The target was a CASTOR ACT domain-containing protein from Actinomycetota.

Target sequence: MLHLDLLPEPYAVCRLPAGSPVPAELLPDSSRPGARARSAAGDERSAPLTSITWTPAETSVICRADLAPAGAVVETGWRCLRVAGPLDLALTGILASVASPLAEARVNIFAFSTYDTDYVLVPSVRLAEAVAALTAAGHRVTNL

Starting minibinder: DDNYAEAEYTRDANGDVRLTITVKYEGEEATFDIELTKENPFVILEDPEGRFLAIAVLDGDVLEIAILRNNPDGTRTIVHTLYIELN

Here is the predicted structure of the unmutated complex.
């Protein structure tokens, strides 16, 4: 049984050409060249999630929908579920235990892992079905 | 004939939704009264007798509902889903 948090903002899955630089829209304000000194957002509940993967074929981006980079092919209409973490790297089957009930329910997903935990994107229009499938599998989902 | 889920809703001027769900499944019944707003668009609610769990999501003009039955063995089964386009 895992605890998953529903992130409050909608998310997008984006495709950029291979070798693309980090889009400026995805930089935190304090990390951009010439950025003004500002208080960092300290609240992890509201912090944006960004995942960027460079491959020889594409640069793939997962981000808040309102931060989708210009020039990308953008698929909006996703919501993000985060496994409450951090998880021990030696654990097995965590992502599978989330993905399997969603597949059984025929909910299409986009999933990825970080050092600390796993994330699963589900279509916004199927969020209740996704949460129902996870709940029936014995997981707990809470809204952030 | 004996298994159903029905939903009635009203929407106020702010776009907030008041939702009543009636469910019957294998001789058990429950009614849920749920309020969904922009600030709280996702609600999970168990009926007072602990027989059913309702999940309701408001996303723009779409209302999505799922109902689970709490089985005696401690597992849960999805028994109804509803998808409603609001006017």
């Amino acid at each position: 049984m895992l605890h998953l948090d529903l992130l409050p903002e909608p998310y997008a899955v984006c495709r950029l050409p291979a070798g693309s630089p980090v889009p400026a829209e995805l930089l935190p304000d304090s990390s951009r060249p010439g950025a003004r000194a500002r208080s960092a957002a300290g609240d992890e509940r509201s912090a944006p999630l960004t995942s960027i993967t460079w491959t020889p074929a594409e640069t793939s981006v997962i981000c808040r929908a309102d931060l989708a980079p210009a020039g990308a092919v953008v698929e909006t209409g996703w919501r993000c579920l985060r496994v409450a973490g951090p998880l021990d790297l030696a654990l097995t089957g965590i992502l599978a235990s989330v993905a399997s009930p969603l597949a059984e329910a025929r909910v299409n997903i986009f999933a990825f892992s970080t050092y600390d935990t796993d994330y699963v994107l589900v279509p916004s229009v199927r969020l209740a079905e996704a949460v129902a499938a996870l709940t029936a599998a014995g997981h707990r989902v809470t809204n952030l | 004939d004996d298994n159903y889920a029905e939903a009635e809703y009203t929407r106020d001027a702010n776009g907030d939704v008041r939702l009543t769900i009636t469910v019957k499944y294998e001789g058990e019944e429950a009614t849920f009264d749920i309020e969904l707003t922009k600030e709280n668009p996702f609600v999970i609610l168990e009926d007072p007798e602990g027989r059913f769990l309702a999940i309701a999501v408001l996303d723009g003009d779409v209302l999505e509902i799922a109902i689970l039955r709490n089985n005696p063995d401690g597992t849960r089964t999805i028994v109804h889903t509803l998808y409603i386009e609001l006017n």

Every structure and change in binding described here was predicted by computation, and none was measured.

The first design put asparagine in place of the binder's Phe42, a strand residue whose ring rested against the target's Leu6, Val131 and Asn143. The predicted effect on binding was a large impairment. The binder no longer had a reliable placement on the target, probably because a small polar amide was a poor substitute for a ring beside leucine and valine.

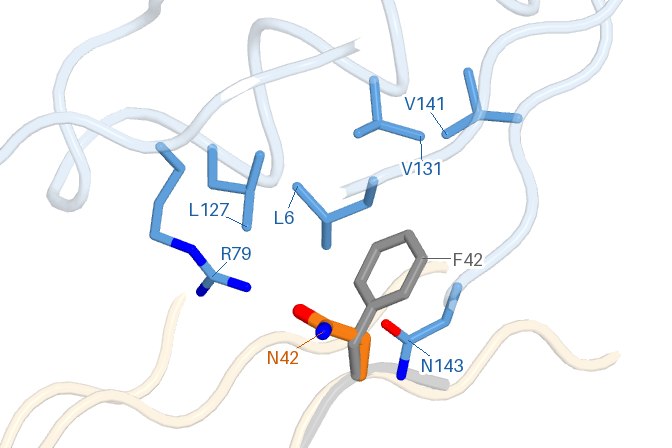
Asparagine (orange) in place of Phe42 (gray), overlaid on the earlier design's pose, with target residues including Leu6, Val131 and Asn143 in blue. Only one of the repeated predictions is pictured each time, with dashes for its possible hydrogen bonds; some don't hold up in repeat predictions, and the text doesn't count them.

Back on the starting sequence, methionine went in place of Leu68, which reached from a binder strand to Ala132, Thr135 and Ala136 on a target helix. This variant showed greatly reduced predicted binding. Methionine touched the same residues, so the contacts did not explain the drop, though its flexible chain may have fitted less snugly than branched leucine.

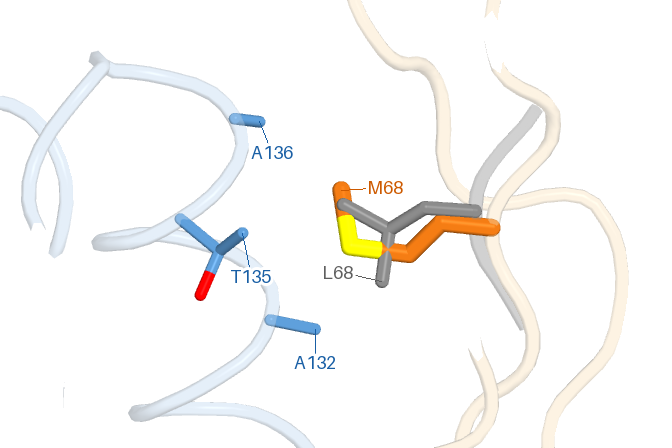
Methionine in place of Leu68, beside the target's Ala132, Thr135 and Ala136.

Next came proline in place of Ile78, a strand residue that leaned on the target's Ala132. Modelled engagement fell far below that of the working design, still the starting sequence, and no dependable pose emerged. Proline lacks the backbone hydrogen used in strand pairing, so it may have distorted the sheet as well as removing a contact.

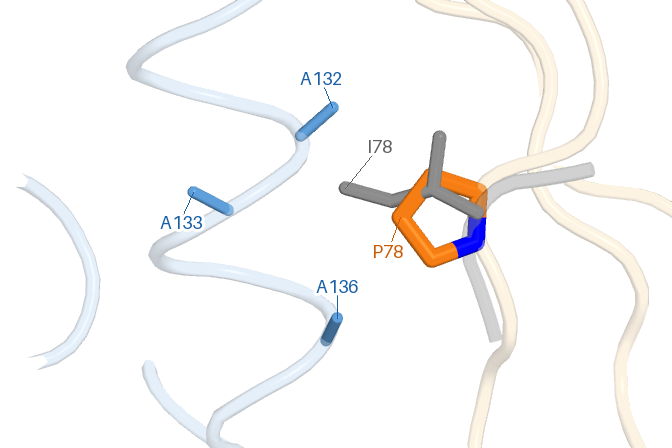
Proline in place of Ile78, with the target's Ala132, Ala133 and Ala136.

Another design tried alanine in place of Leu68, the side chain lying across the target's Ala132, Thr135 and Ala136. A severe impairment was the probable result. The complex could not be modelled with confidence, and a lone methyl group was likely too short to reach this alanine-rich stretch of helix.

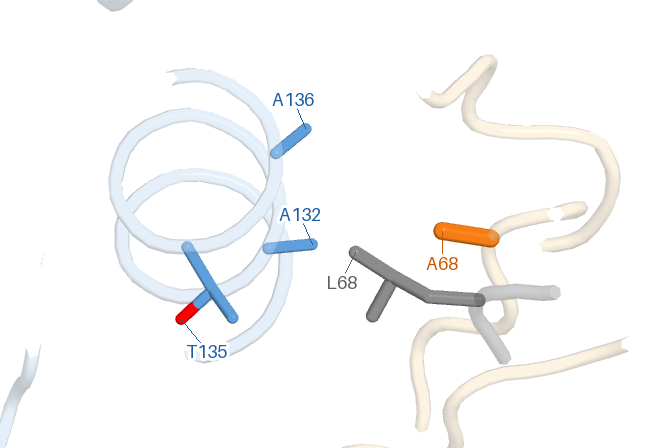
Alanine in place of Leu68, with the target's Ala132, Thr135 and Ala136.

Glutamine then went in place of Leu68, opposite the same helical patch. The glutamine variant showed much weaker computed binding and had no trustworthy pose. Its polar tip presumably found little among the target's methyl groups to repay the loss of water. The starting sequence remained the working design.

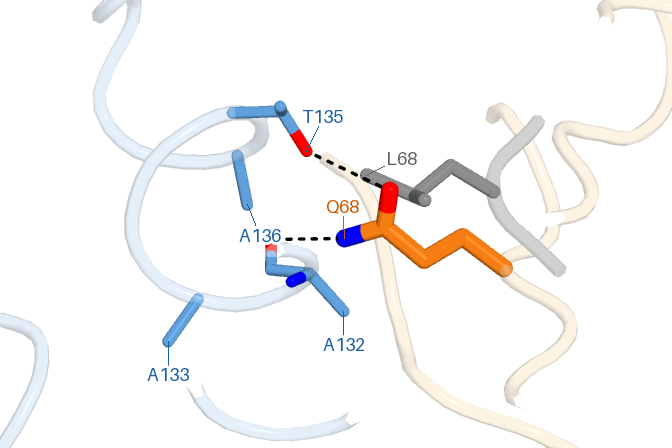
Glutamine in place of Leu68, near the target's Ala132, Ala133, Thr135 and Ala136.

The next mutation was leucine in place of Phe42, the ring that met the target's Leu6, Val131 and Asn143. Predicted engagement improved greatly, and this became the working design.

Leu42 kept the contacts with the target's Leu6 and Val131, added Val141 and Thr142, and made a backbone hydrogen bond to Asn143. Elsewhere, the binder's Ile44 settled against Val131 and Val141, and its Asp59 formed a salt bridge with Arg79. Its Leu68 let go of Ala136, and its Arg76 of Thr135. A smaller but still hydrophobic side chain seemingly let the binder sit closer to the target's strand.

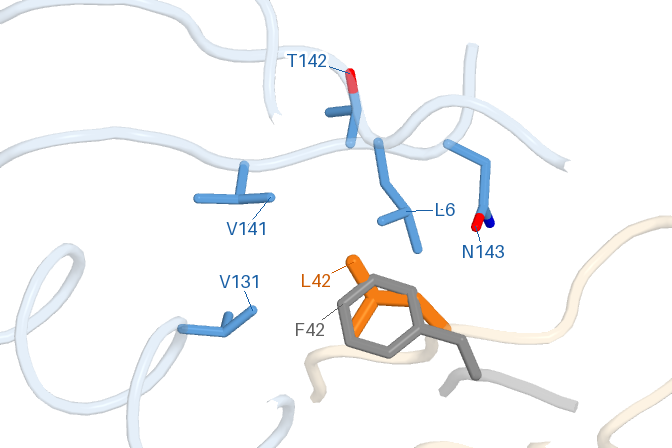
Leucine in place of Phe42, among the target's Leu6, Val131, Val141, Thr142 and Asn143.

From there, threonine went in place of Leu42, which nestled among the target's Leu6, Val131, Val141 and Thr142. The prediction was a major loss of binding, with no reliable placement for the binder. Threonine generally suits strands, but it was probably too short and polar for this spot. Leucine stayed.

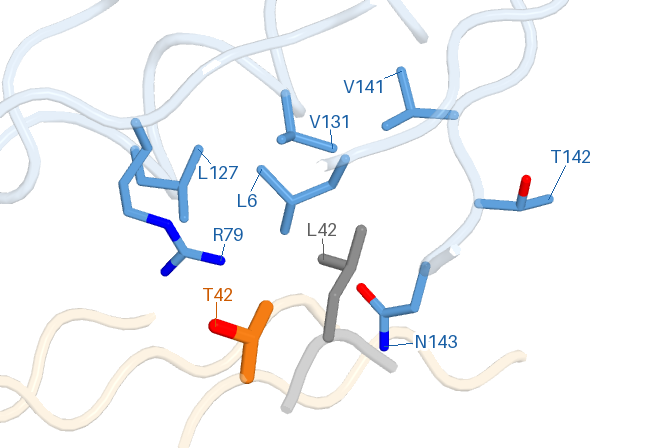
Threonine in place of Leu42, with target residues including Leu6, Val131, Val141 and Thr142.

Leucine in place of Ile78 moved the branch point of the side chain touching the target's Ala132. The variant showed essentially unchanged predicted binding and was not kept. Leu78 only grazed Ala132, and the binder's Ile44 lost touch with Val141, suggesting that neither contact needed to be tight.

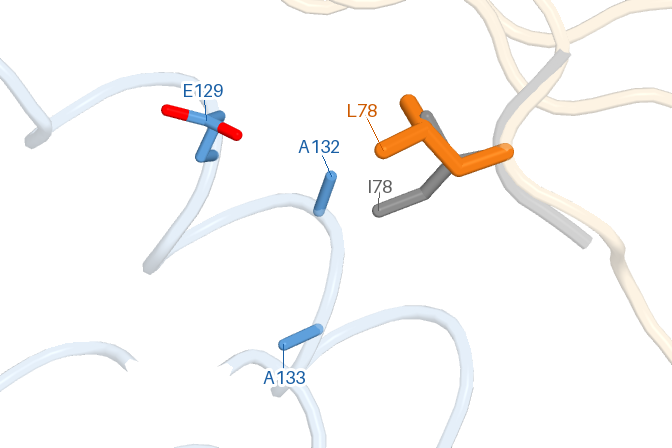
Leucine in place of Ile78, beside the target's Glu129, Ala132 and Ala133.

The following design had arginine in place of Thr81, a strand residue that just brushed the target's Glu129. Computed engagement dropped sharply relative to the working design. Arg81 lay against Glu129 and made a salt bridge with it, but also came near the target's positively charged Arg126. The binder's Ala66 lost its contact with Ala128, while its Glu64 gained one there and its Leu68 regained Ala136. Repulsion, or a shift along the helix, may have outweighed the new charge pair.

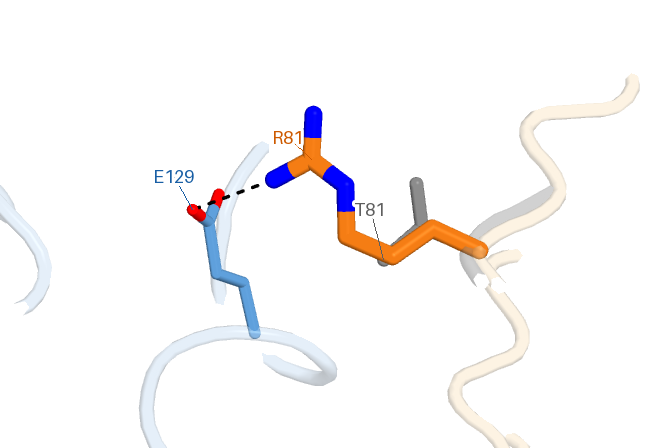
Arginine in place of Thr81, next to the target's Glu129.

Aspartate was tried in place of Ile44, a strand residue resting on the target's Val131 and Val141. For binding, this was a probable wash, and isoleucine was retained. Asp44 traded those contacts for a salt bridge to the target's Arg140, while the binder's Leu42 slipped off Leu6 and Val141 and its Ile55 off Ala128. The charge pair plausibly made up for the lost packing.

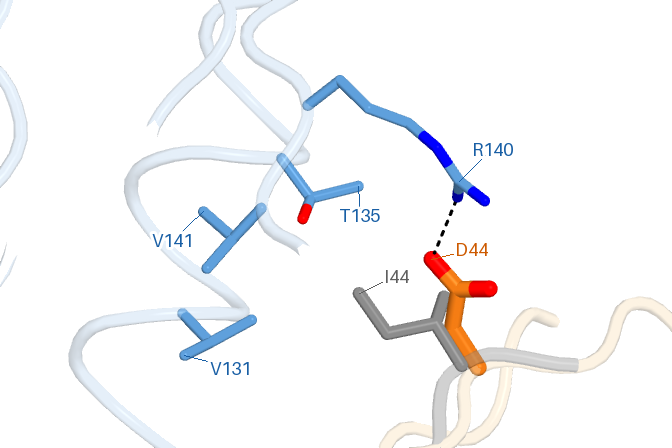
Aspartate in place of Ile44, with the target's Val131, Thr135, Arg140 and Val141.

In a binder loop, threonine went in place of Asn40, which made glancing contact with the target's Asn143. The threonine variant showed about the same modelled binding and was set aside. It touched Asn143 just as lightly, and the binder's Ile44 lost its contact with Val141. So marginal a side chain probably contributed little either way.

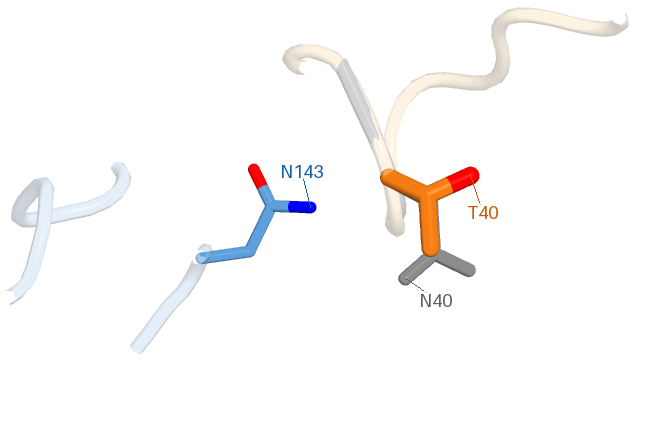
Threonine in place of Asn40, near the target's Asn143.

Valine in place of Ile55 trimmed a strand residue that faced Ala128, Val131 and Ala132 on the target helix. Predicted engagement improved over the working design, and Val55 was carried forward alongside Leu42. Valine kept the same partners, and the binder's Thr81 now rested against the target's Glu129. Removing a little bulk may have allowed sheet and helix to fit together more closely.

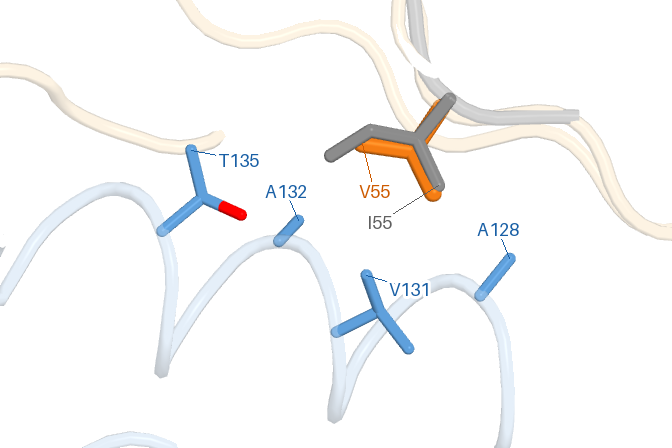
Valine in place of Ile55, facing the target's Ala128, Val131, Ala132 and Thr135.

Lysine then went in place of Arg76, a strand residue in contact with the target's Ala136. The expected effect on binding was negligible, so arginine stayed. Lysine touched the same alanine, which suggested that either long, positively charged side chain could serve.

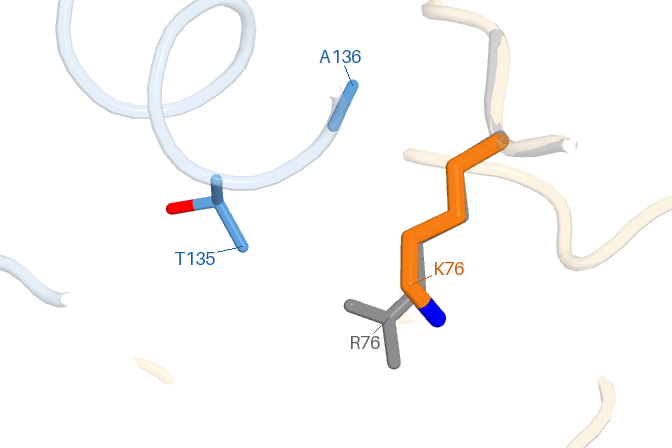
Lysine in place of Arg76, beside the target's Thr135 and Ala136.

Another design placed glutamine where Glu64 had been. This strand residue lay against the target's Val125 and hydrogen-bonded to the backbone of Leu127 and Ala128, at the start of the helix. The variant showed little change in predicted binding and was not adopted.

Gln64 preserved those interactions and added a hydrogen bond to the backbone of the target's Ser124. The binder's Leu42 lost its contact with Leu6, and the backbone bond to Asn143 passed from Leu42 to the binder's Glu39. Hydrogen bonding apparently mattered more than negative charge at position 64.

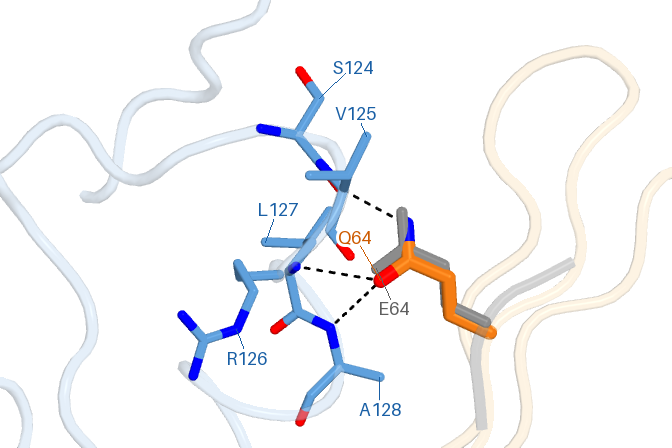
Glutamine in place of Glu64, with the target's Ser124 through Ala128.

Glutamate in place of Pro48 altered a binder loop position that had no lasting contact with the target. Computed engagement was comparable to that of the working design, which kept its proline. Glutamate found no consistent partner either, the likely reason it made so little difference.

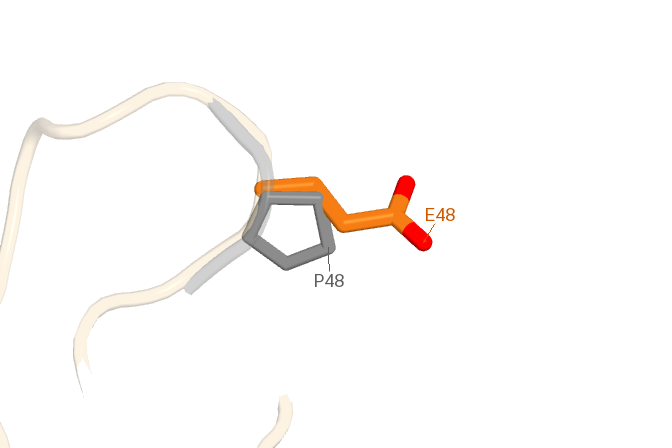
Glutamate in place of Pro48, with no target residue close enough to show.

Proline in place of Ile78 came up again, now alongside Leu42 and Val55, with the isoleucine still touching the target's Ala132. The outcome was a probable impairment, and the mutation was dropped. Pro78 made no persistent contact with the target, and the binder's Leu42 lost its backbone hydrogen bond to Asn143. A disturbed strand could have affected the fit well beyond the mutated position.

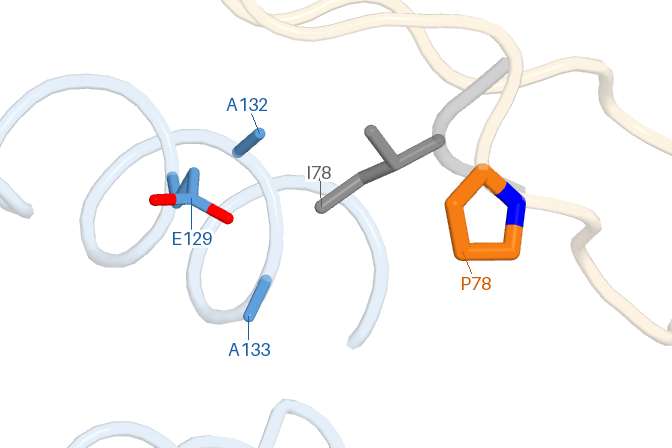
Proline in place of Ile78, near the target's Glu129, Ala132 and Ala133.

Next, leucine went in place of Tyr83, a strand residue sitting against the target's Val125. This variant showed roughly unchanged modelled binding, and tyrosine remained. Leucine also reached Val125, so the contact seemed to need neither an aromatic ring nor a hydroxyl group.

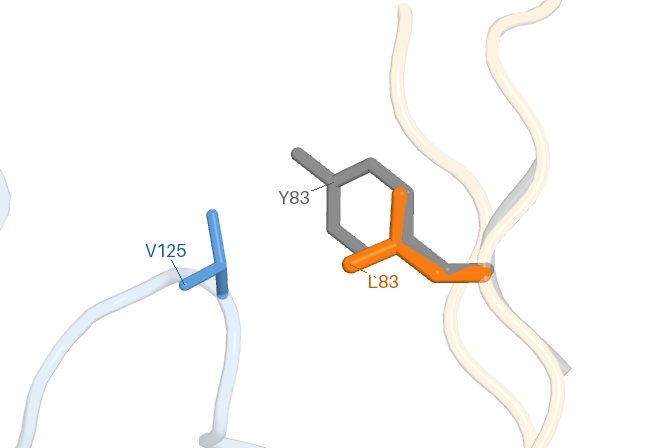
Leucine in place of Tyr83, beside the target's Val125.

Tyrosine was tried in place of Glu64, which touched the target's Val125 and hydrogen-bonded to the backbone of Leu127 and Ala128. Predicted engagement was far poorer than for the working design. Tyr64 still touched Val125, but the hydrogen bonds were gone, and the binder's Tyr83 lost its own contact with that valine. Unlike glutamate or glutamine, the bulky ring probably could not position an oxygen to meet the exposed backbone NH groups at the start of the helix.

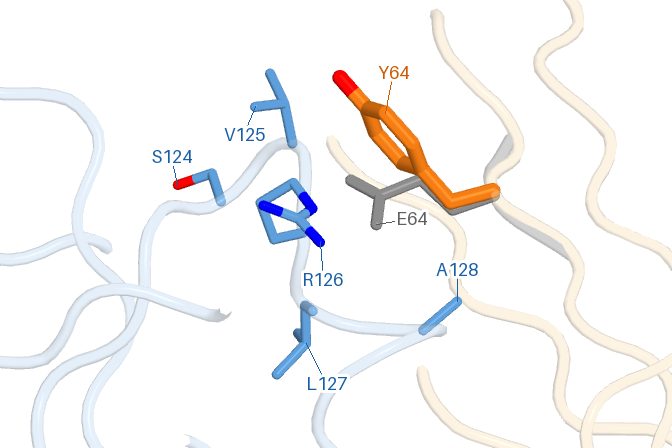
Tyrosine in place of Glu64, with the target's Ser124 through Ala128.

The best design overall carried two mutations, leucine in place of Phe42 and valine in place of Ile55. It was predicted to bind far better than the starting sequence, and its interface was modelled with confidence.

Final sequence: DDNYAEAEYTRDANGDVRLTITVKYEGEEATFDIELTKENPLVILEDPEGRFLAVAVLDGDVLEIAILRNNPDGTRTIVHTLYIELN

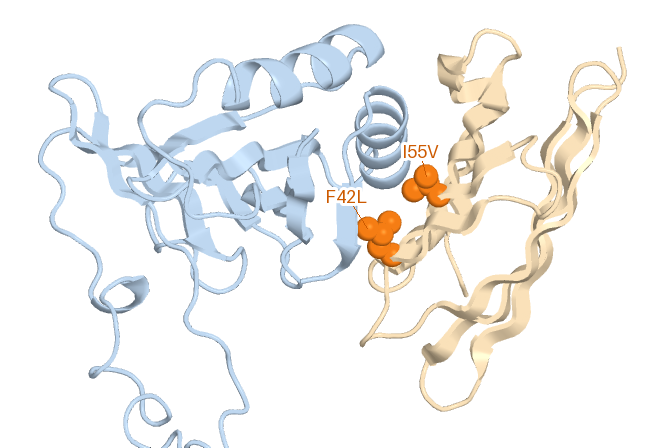
The whole final complex, with the target in pale blue, the binder in pale orange, and the binder's Leu42 and Val55 side chains as orange spheres.

Against this target, the predictions favored a binder sheet with carefully sized hydrophobic side chains, covering the target helix from Leu127 to Ala136 and the neighboring strand residues. Binder position 42 did best with leucine, near the target's Leu6, Val131 and Val141. Phenylalanine appeared too bulky there, and asparagine and threonine too small or polar. Position 55 preferred valine to isoleucine against the middle of the helix. Position 68, tested only in the starting design, strongly favored leucine over methionine, alanine and glutamine.

At binder position 64, the predictions favored a side chain able to hydrogen-bond to the backbone of the target's Leu127 and Ala128, with glutamate and glutamine about equal. There was more freedom elsewhere: isoleucine or leucine at 78, arginine or lysine at 76, tyrosine or leucine at 83, and either hydrophobic packing or a salt bridge at 44. The loop mutations at 40 and 48 made little difference. The choices to avoid, by these predictions, were polar residues at 42 or 68, proline in the strand at 78, tyrosine at 64, and arginine at 81, where pairing with the target's Glu129 also brought a positive charge close to its Arg126.